# Nanobody substitutions against a DUF7336 protein

The target is a DUF7336 domain-containing protein from Nitrospirillum.

Target sequence: MNTVYLLYHCYSTEYGENQKMIGVFSDYGKCQHAIEEISDKPGFVDHIDGFNIVEIPMDKTKSDFYLTLIED

Starting nanobody, numbered sequentially along the chain: QVQLQESGGGLVQAGGSLRLSCAASGSDSSLKMMDWDRQAPGKQRELVATISKNGRTFYADSVKGRFTISRDNAKNTVYLQMNSLKPEDTAVYYCNAIEEKSRFYFVLYWGQGTQVTVSS

The two are predicted to dock like this:
């Protein structure tokens, strides 16, 4: 199975959402390493819970890549 | 590993109804979101409907009032009830799912699709 790992960071404030795509990686451990390298930097250090990893099948089309999850 | 299996597609006359099912296997947890997409020949794939683990739903404008998404969390199965079908609903319908593997780690899965054909 061919999958990739999308690492993104997001958080919400009263002024809106801040969302950054950090990178696409070949495995989960590389995502964790990238997080470790940047987690103390401005924009990340105060929002550590904003990191998310999404494992995605390669070469598959989805309707719009909305990173929208319906919250419960 | 989660596997998605769609069923319920087929040929139906305009004005008719179909019910699609998508069973998810290989996960010991409820899936966070389950979706139906569709793709007609020569068109871009479009979102049809989505449903969250807690049952909150969203529909594309083109299907509101005609289609209903529902889910059975005990069976990890999502359904799409399609009423008042029109020829423009003809497409391959795909089931998709998002699994929350752990905090901050999500996995997306795609189904293989089921054909729906609506004749005039």
């Amino acid at each position: 199975m061919n999958t990739v790992y999308l690492l993104y960071h997001c958080y919400s404030t009263e002024y809106g959402e801040n969302q950054k795509m950090i990178g696409v990686f070949s495995d989960y451990g590389k995502c964790q390493h990238a997080i470790e390298e940047i987690s103390d930097k401005p924009g990340f250090v105060d929002h550590i819970d904003g990191f998310n990893i999404v494992e995605i099948p390669m070469d598959k089309t989805k309707s719009d890549f909305y990173l929208t999850l319906i919250e419960d | 590993q989660v596997q998605l299996q769609e069923s319920g597609g087929g040929l139906v006359q305009a004005g008719g109804s179909l019910r699609l099912s998508c069973a998810a296997s290989g996960s010991d947890s409820s899936l966070k979101m389950m979706d139906w997409d569709r793709q007609a020949p020569g068109k871009q794939r479009e979102l049809v409907a989505t449903i969250s683990k807690n049952g909150r739903t969203f529909y594309a404008d083109s299907v509101k009032g005609r289609f209903t998404i529902s889910r059975d969390n005990a069976k990890n199965t999502v359904y799409l009830q399609m009423n008042s079908l029109k020829p423009e609903d003809t497409a391959v319908y795909y089931c998709n799912a998002i699994e929350e593997k752990s905090r901050f780690y999500f996995v997306l899965y795609w189904g293989q699709g089921t054909q729906v054909t609506v004749s005039s």

None of these binders has been made or tested; their structures and binding effects are all predictions.

## The CDR3 strand and its neighbours

Binder Val107, in CDR3, rests against target Glu55. Might changing valine 107 to threonine be expected to weaken binding? Yes, poorer binding is expected, and no reliable pose emerges. Threonine is similar in shape, so its added polarity may be responsible. The starting design remains the current lead.

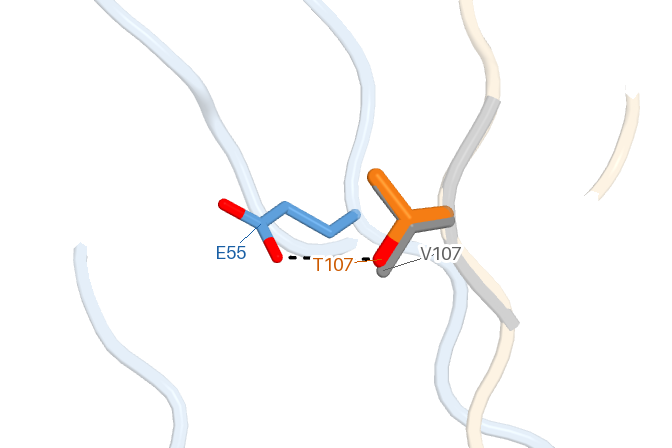
Valine 107 to threonine beside target Glu55, with the old side chain gray, the new one orange and the target blue. These views use one predicted model apiece and draw its polar contacts as dashes; the description keeps to bonds found in a majority of the models.

Binder Thr57 has no stable target contact, while Arg103 forms a salt bridge with target Asp49. Do threonine 57 to tyrosine and arginine 103 to lysine strengthen the binder's hold? No, predicted binding stays roughly where it was. Neither new residue settles against the target, suggesting that this bridge is dispensable here.

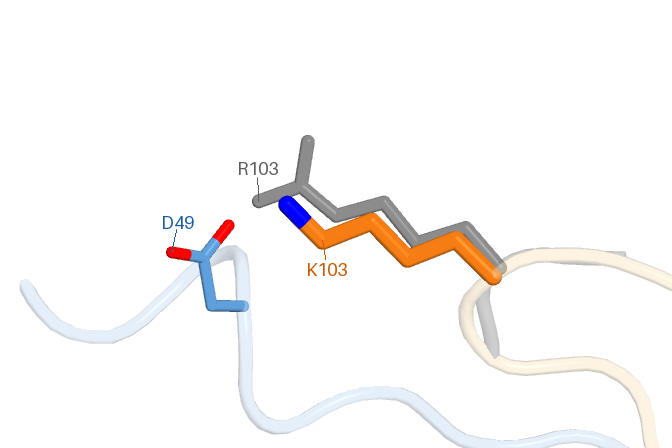
Arginine 103 to lysine, with target Asp49.

Binder Ser52 hydrogen-bonds to target Asp72, Phe104 lies against target Asp49 and Asn52, and Tyr105 meets target Tyr5, Tyr28, Ile53 and Glu55. Do serine 52 to histidine, phenylalanine 104 to histidine and tyrosine 105 to aspartate make a better binder? No, a far worse one is predicted, with no dependable pose. Placing a charge against a largely nonpolar patch is a plausible cause, though no substitution is isolated.

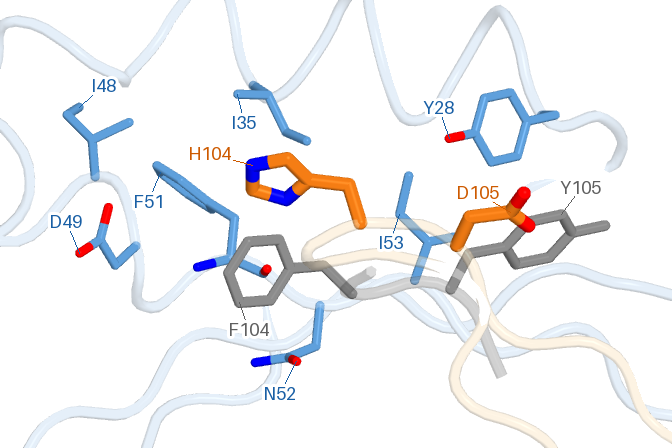
Phenylalanine 104 to histidine and tyrosine 105 to aspartate, near target Tyr28, Asp49, Asn52 and Ile53.

Binder Met33 touches target Leu69 and Ile70, Arg103 pairs with target Asp49, and Phe106 covers target Asn52, Val54 and Leu69. Are methionine 33 to isoleucine, arginine 103 to lysine and phenylalanine 106 to arginine predicted to strengthen binding? No, it appears comparable. The isoleucine keeps target Ile70 and the lysine keeps the bridge. The new arginine hydrogen-bonds to target Asn52 and preserves backbone bonds to Ile53 and Glu55, perhaps offsetting the lost packing.

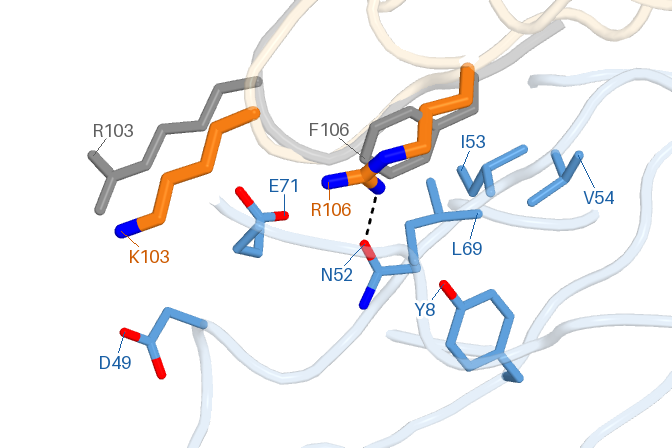
Phenylalanine 106 to arginine and arginine 103 to lysine, near target Asp49, Asn52, Val54 and Leu69.

The next variant combines methionine 33 to isoleucine, beside target Leu69 and Ile70; phenylalanine 58 to lysine, at a position without lasting contacts; and phenylalanine 104 to histidine, beside target Asp49 and Asn52. Is it stronger, weaker or unchanged? It is predicted to be stronger, and becomes the current lead. The isoleucine retains both contacts, the lysine reaches target Tyr66, and the histidine adds hydrogen bonds to target Asn52 and the Phe51 backbone. A polar ring may suit those polar neighbours, although the credit cannot be divided.

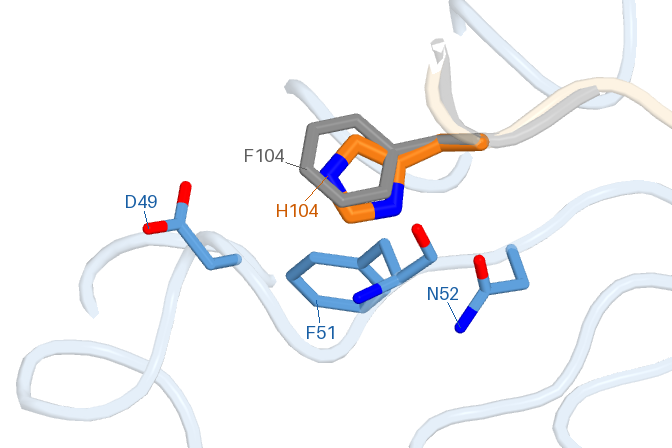
Phenylalanine 104 to histidine, with target Asp49, Phe51 and Asn52.

## Around target Lys62, Tyr5 and Tyr28

Binder Asp35 forms a salt bridge with target Lys62, Tyr105 sits against target Tyr5, Tyr28 and Ile53, and Phe106 now covers target Asn52, Val54 and Ile70. What do aspartate 35 to asparagine, tyrosine 105 to arginine and phenylalanine 106 to valine do to the interaction? They are predicted to loosen it greatly, leaving no trustworthy pose. Losing adjacent aromatic rings may remove too much packing.

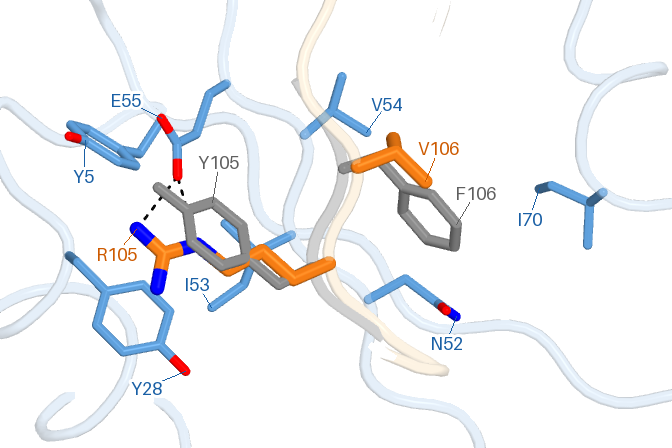
Phenylalanine 106 to valine and tyrosine 105 to arginine, near target Tyr5, Tyr28, Val54 and Ile70.

Might aspartate 35 to tryptophan and tyrosine 105 to valine, which alter that same salt bridge and aromatic contact, weaken binding? Yes, much poorer binding is expected, and the binder cannot be placed reliably. Valine may be too short to span the target's tyrosines, and tryptophan may crowd its surroundings.

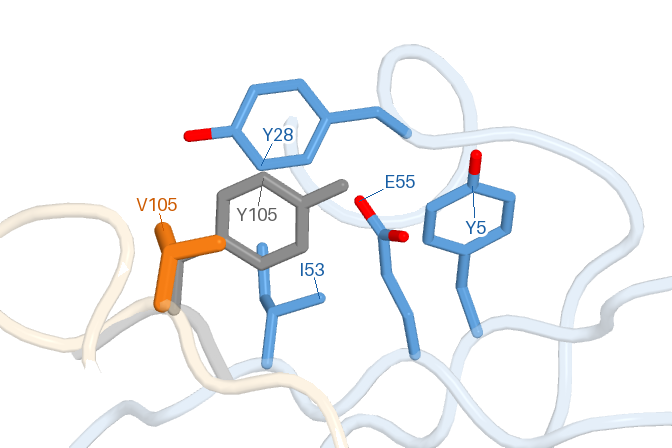
Tyrosine 105 to valine, with target Tyr5, Tyr28, Ile53 and Glu55.

Binder Arg56 grazes target Asp72, and Tyr105 supplements its packing with a hydrogen bond to target Glu55. Do arginine 56 to proline and tyrosine 105 to phenylalanine strengthen the hold? No, modelled binding stays about level. The proline makes no stable contact, while the phenylalanine keeps the packing without the hydrogen bond. The ring therefore seems to matter more than its hydroxyl.

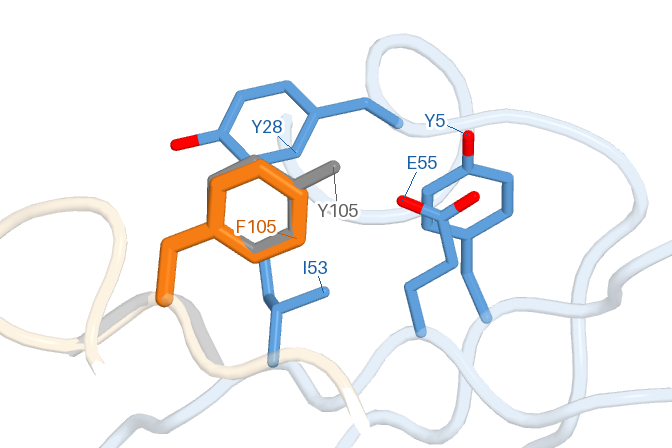
Tyrosine 105 to phenylalanine, with target Tyr5, Tyr28, Ile53 and Glu55.

## The target's strand edge and C-terminal segment

Binder Arg56 brushes target Asp72, Ile98 touches target Phe65, and Phe106 covers target Asn52, Val54 and Ile70. Do arginine 56 to asparagine, isoleucine 98 to aspartate and phenylalanine 106 to glutamine make a better binder? No, the prediction is much the same. The asparagine has no steady partner, the aspartate meets target Thr68, and the glutamine keeps only the backbone bonds. New contacts from binder Leu108 to target Val54 and Phe65 may compensate.

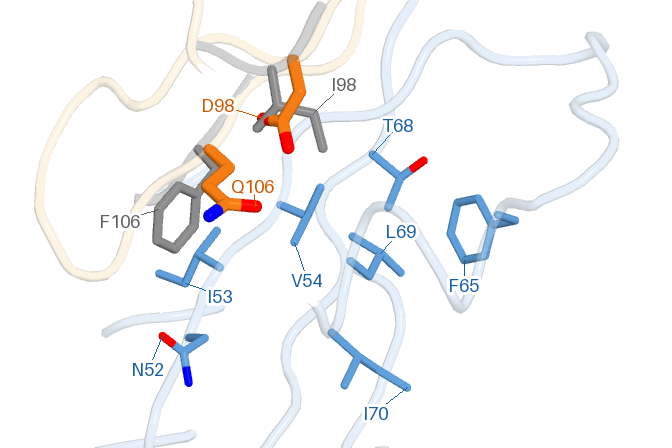
Phenylalanine 106 to glutamine and isoleucine 98 to aspartate, near target Val54, Phe65, Thr68 and Ile70.

Binder Arg103 pairs with target Asp49, His104 hydrogen-bonds to target Phe51 and Asn52, and Phe106 packs as before. Are arginine 103 to methionine, histidine 104 to tyrosine and phenylalanine 106 to arginine predicted to strengthen binding? No, it appears weaker. The tyrosine hydrogen-bonds to target Asp49 and the arginine to target Asn52, but the salt bridge and histidine's side-chain bonds disappear. Since binder Arg106 was tolerated earlier, those losses are the likelier cause.

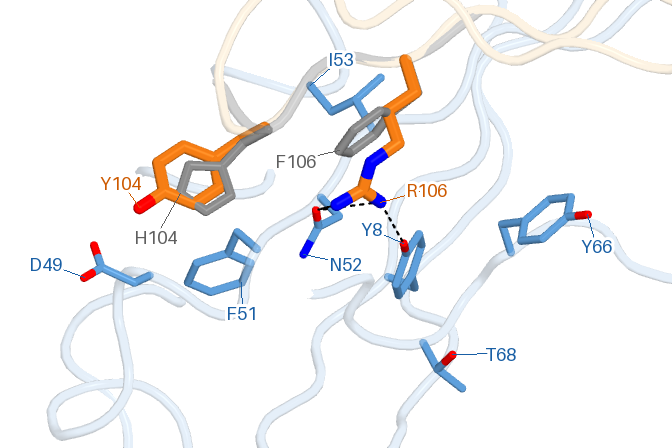
Phenylalanine 106 to arginine and histidine 104 to tyrosine, near target Asp49, Phe51 and Asn52.

Binder Asp35 pairs with target Lys62. Does aspartate 35 to serine, on its own, give a stronger binder, a weaker one or no change? A stronger binder is predicted, and it becomes the current lead. The serine has no stable contact, but binder Asn54 gains a hydrogen bond to the target's Asp72 backbone, and binder Arg56 settles against target Leu69 and Asp72. A shift toward these CDR2 contacts may outweigh the lost bridge and some lost framework contacts.

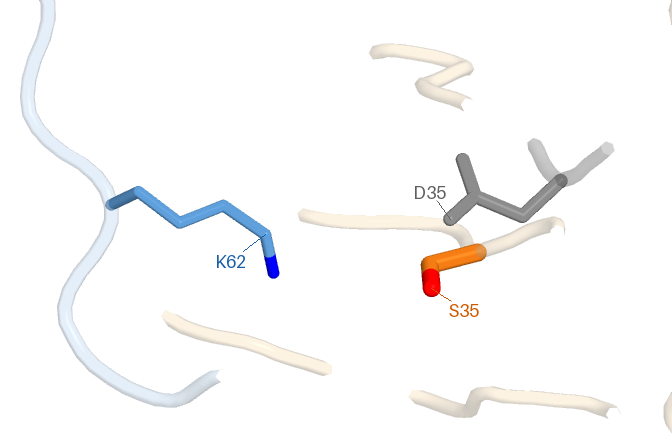
Aspartate 35 to serine, with target Lys62.

Binder Lys58 touches target Tyr66, Ile98 touches target Phe65 and Ile70, and Leu108 lies among target Ile56, Pro57, Lys62 and Phe65. What do lysine 58 to arginine, isoleucine 98 to methionine and leucine 108 to isoleucine do to the interaction? They loosen it in the model. The arginine keeps target Tyr66, the methionine loses target Phe65, and the isoleucine exchanges target Ile56 and Lys62 for Val54. With the chemistry largely conserved, shape is the likely problem.

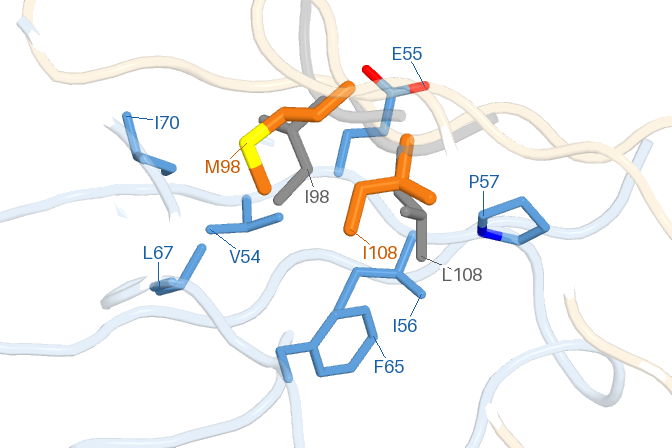
Leucine 108 to isoleucine and isoleucine 98 to methionine, near target Val54, Ile56, Phe65 and Ile70.

## CDR2 and its partners

Binder Asn54 hydrogen-bonds to the backbone of target Asp72, and Phe106 covers target Asn52, Val54 and Ile70. Might asparagine 54 to arginine with phenylalanine 106 to leucine bind more poorly? No, this variant is expected to bind better and becomes the current lead. The leucine preserves the ring's contacts, the arginine's backbone adds a hydrogen bond to target Asp72, and binder Lys58 gains a salt bridge with target Glu17. These gains may outweigh binder Arg56 losing its bridge to target Asp72.

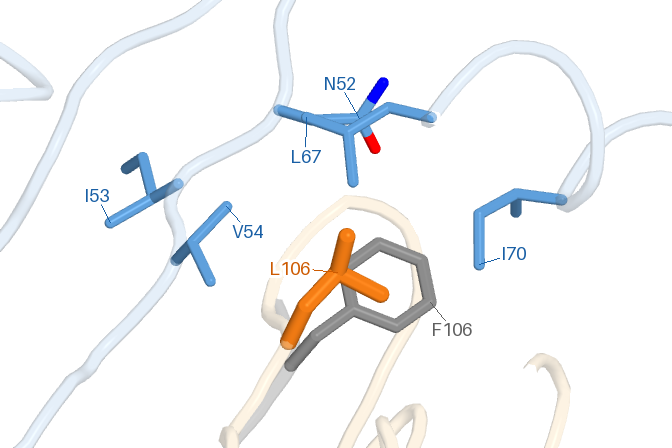
Phenylalanine 106 to leucine, near target Asn52, Val54 and Ile70.

Binder Lys53 has no steady partner, Gly55 skims target Asp72, and Lys58 engages target Glu17 and Tyr66. Do lysine 53 to arginine, glycine 55 to serine and lysine 58 to valine strengthen the hold? No, predicted binding gets much weaker. The arginine and serine make little or no contact, while the valine meets target Ile70 and nearby packing rearranges. Losing the salt bridge to target Glu17 may contribute, as may losing glycine's flexibility.

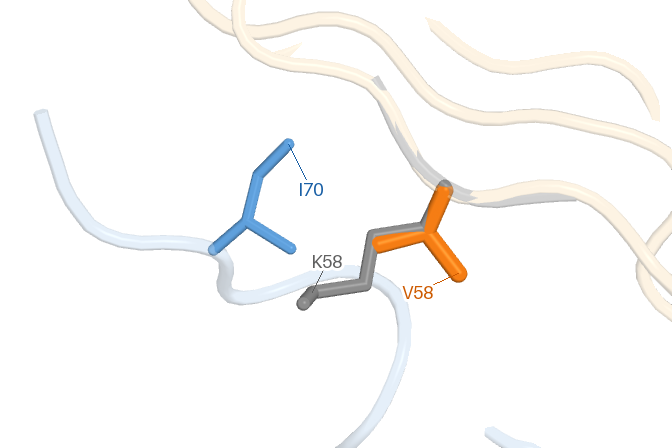
Lysine 58 to valine beside target Ile70, with the old binder laid onto the new pose.

## Side chains along the paired strands

Binder Tyr105 engages target Tyr5, Tyr28 and Glu55, while Leu106 covers target Asn52, Val54 and Ile70. Do tyrosine 105 to methionine and leucine 106 to histidine make a better binder? No, a far worse one is predicted. Both new residues keep those neighbours. Hydrogen bonds from binder position 105 to target Glu55 and from binder Arg54 to the target's Asp72 backbone disappear, while the histidine adds one to target Ile53. These contacts do not explain so large a drop.

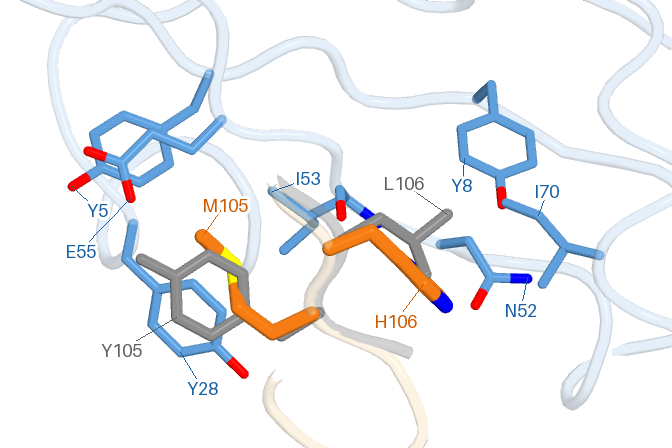
Leucine 106 to histidine and tyrosine 105 to methionine, near target Tyr5, Tyr28, Ile53 and Glu55.

Binder Ser35 lacks a stable contact, Leu106 packs as before, and Leu108 touches target Ile56, Lys62 and Phe65. Do serine 35 to aspartate, leucine 106 to phenylalanine and leucine 108 to alanine leave binding stronger, weaker or unchanged? Stronger, by prediction, and this variant becomes the current lead. The aspartate restores the bridge to target Lys62, the phenylalanine keeps leucine's contacts, and the alanine retains target Phe65 and backbone bonding to Glu55. Binder Asp37 regains hydrogen bonds to target Ser63. The small alanine may let the framework sit closer, but its effect is not isolated.

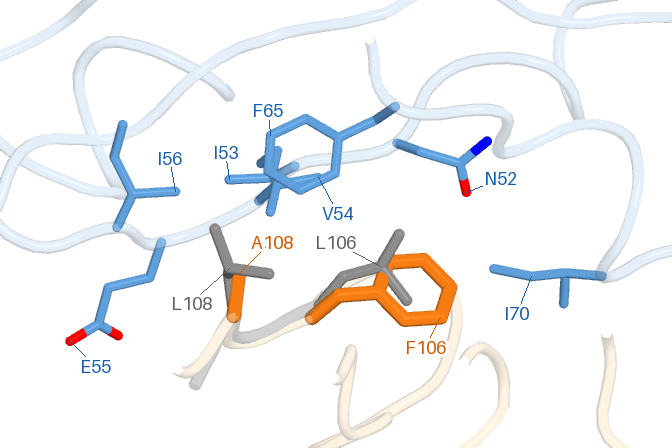
Leucine 106 to phenylalanine and leucine 108 to alanine, near target Val54, Ile56, Phe65 and Ile70.

Binder Tyr105 lies against target Tyr5, Tyr28 and Ile53, and Phe106 against target Asn52, Val54 and Ile70. Are tyrosine 105 to tryptophan and phenylalanine 106 to valine predicted to strengthen binding? No, it appears far weaker. The tryptophan loses target Ile53, the valine's packing shrinks to target Val54, and binder Asp35 loses its salt bridge. An oversized ring beside a short, branched residue probably fits poorly.

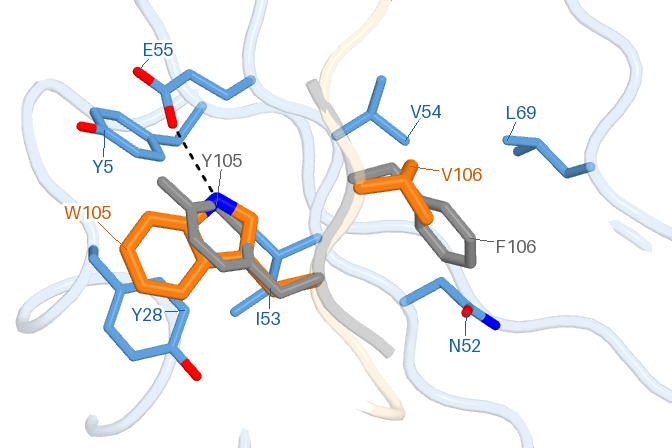
Phenylalanine 106 to valine and tyrosine 105 to tryptophan, near target Tyr5, Tyr28, Ile53 and Val54.

Binder Gly55 has no lasting contact, Arg103 pairs with target Asp49, and Phe106 covers the same patch. What do glycine 55 to aspartate, arginine 103 to tyrosine and phenylalanine 106 to threonine do to the interaction? They are expected to loosen it sharply. The aspartate finds no partner, the tyrosine only grazes target Asp49, and the threonine keeps just the backbone bonds. Losing the bridge and packing together, along with some CDR2 contacts to target Leu69, may be too much to absorb.

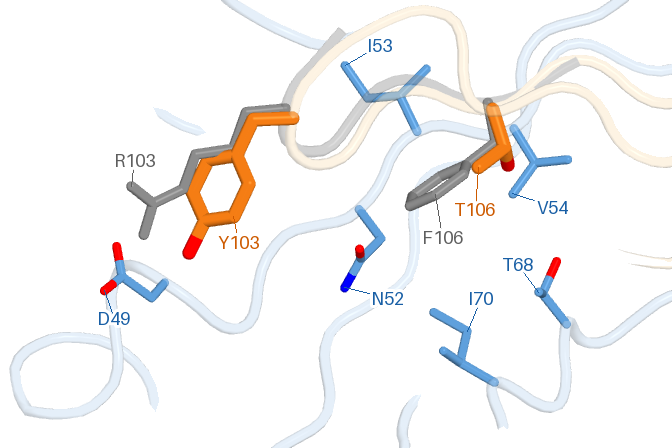
Phenylalanine 106 to threonine and arginine 103 to tyrosine, near target Asp49, Asn52, Val54 and Ile70.

Binder Ala108 touches target Phe65 and pairs its backbone with target Glu55. Might alanine 108 to valine weaken binding? Yes, much poorer binding is expected. The valine keeps both contacts and adds target Ile56, while binder Arg56 loses a hydrogen bond to target Thr68. The contacts explain little, but branching close to the backbone may disturb how the binder sits, which would also fit the earlier isoleucine variant.

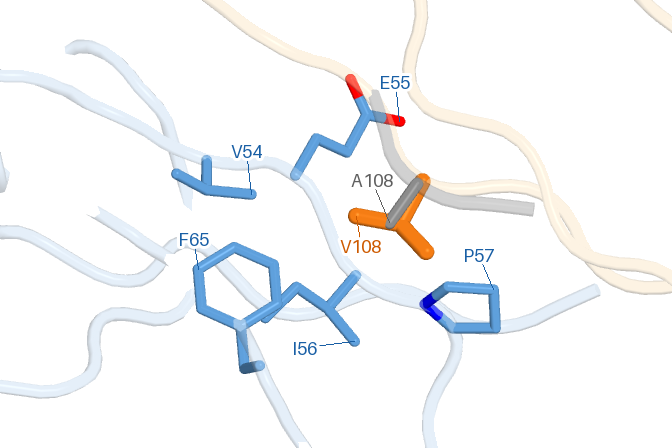
Alanine 108 to valine, near target Glu55, Ile56 and Phe65.

## The whole interface

The best design overall carries methionine 33 to isoleucine, asparagine 54 to arginine, phenylalanine 58 to lysine, phenylalanine 104 to histidine and leucine 108 to alanine. It is predicted to bind far better than the starting nanobody, with a confidently modelled interface.

Final sequence: QVQLQESGGGLVQAGGSLRLSCAASGSDSSLKIMDWDRQAPGKQRELVATISKRGRTKYADSVKGRFTISRDNAKNTVYLQMNSLKPEDTAVYYCNAIEEKSRHYFVAYWGQGTQVTVSS

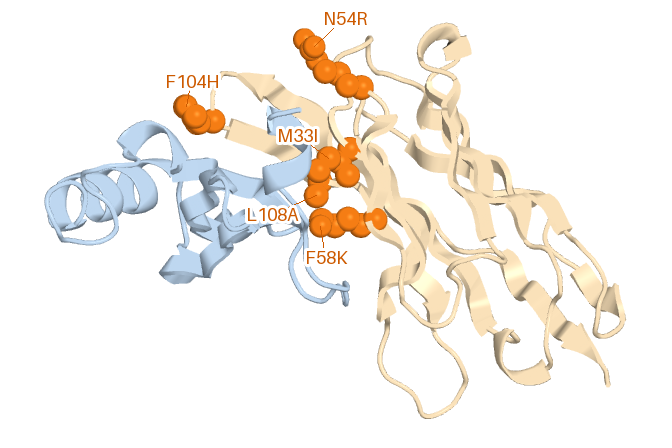
The final complex, with the target pale blue, the binder pale orange and side chains that differ from the start as orange spheres.

The predictions favor a CDR3 whose backbone at 104, 106 and 108 pairs with target Ile53 and Glu55. Along that binder strand, they favor a positive charge at 103 near target Asp49, a hydrogen-bonding histidine at 104, tyrosine or phenylalanine at 105 against the target's tyrosines, valine at 107 and a small alanine at 108. Phenylalanine or leucine suits 106, although arginine and glutamine can be tolerated.

Elsewhere, they favor binder Lys58 beside target Glu17 and Tyr66, binder Arg54 beside target Asp72, and nonpolar residues at binder positions 33 and 98. The binder's framework Asp37 and Trp110, never varied, hold the target's Lys62 loop. The salt bridge from binder position 35 appears optional.

The predictions most directly disfavor threonine at binder position 107 and valine at 108. On the less certain evidence of combined substitutions, they also disfavor valine at 58, short branched residues at 106, and replacing the ring at 105 with a charged, aliphatic or larger side chain.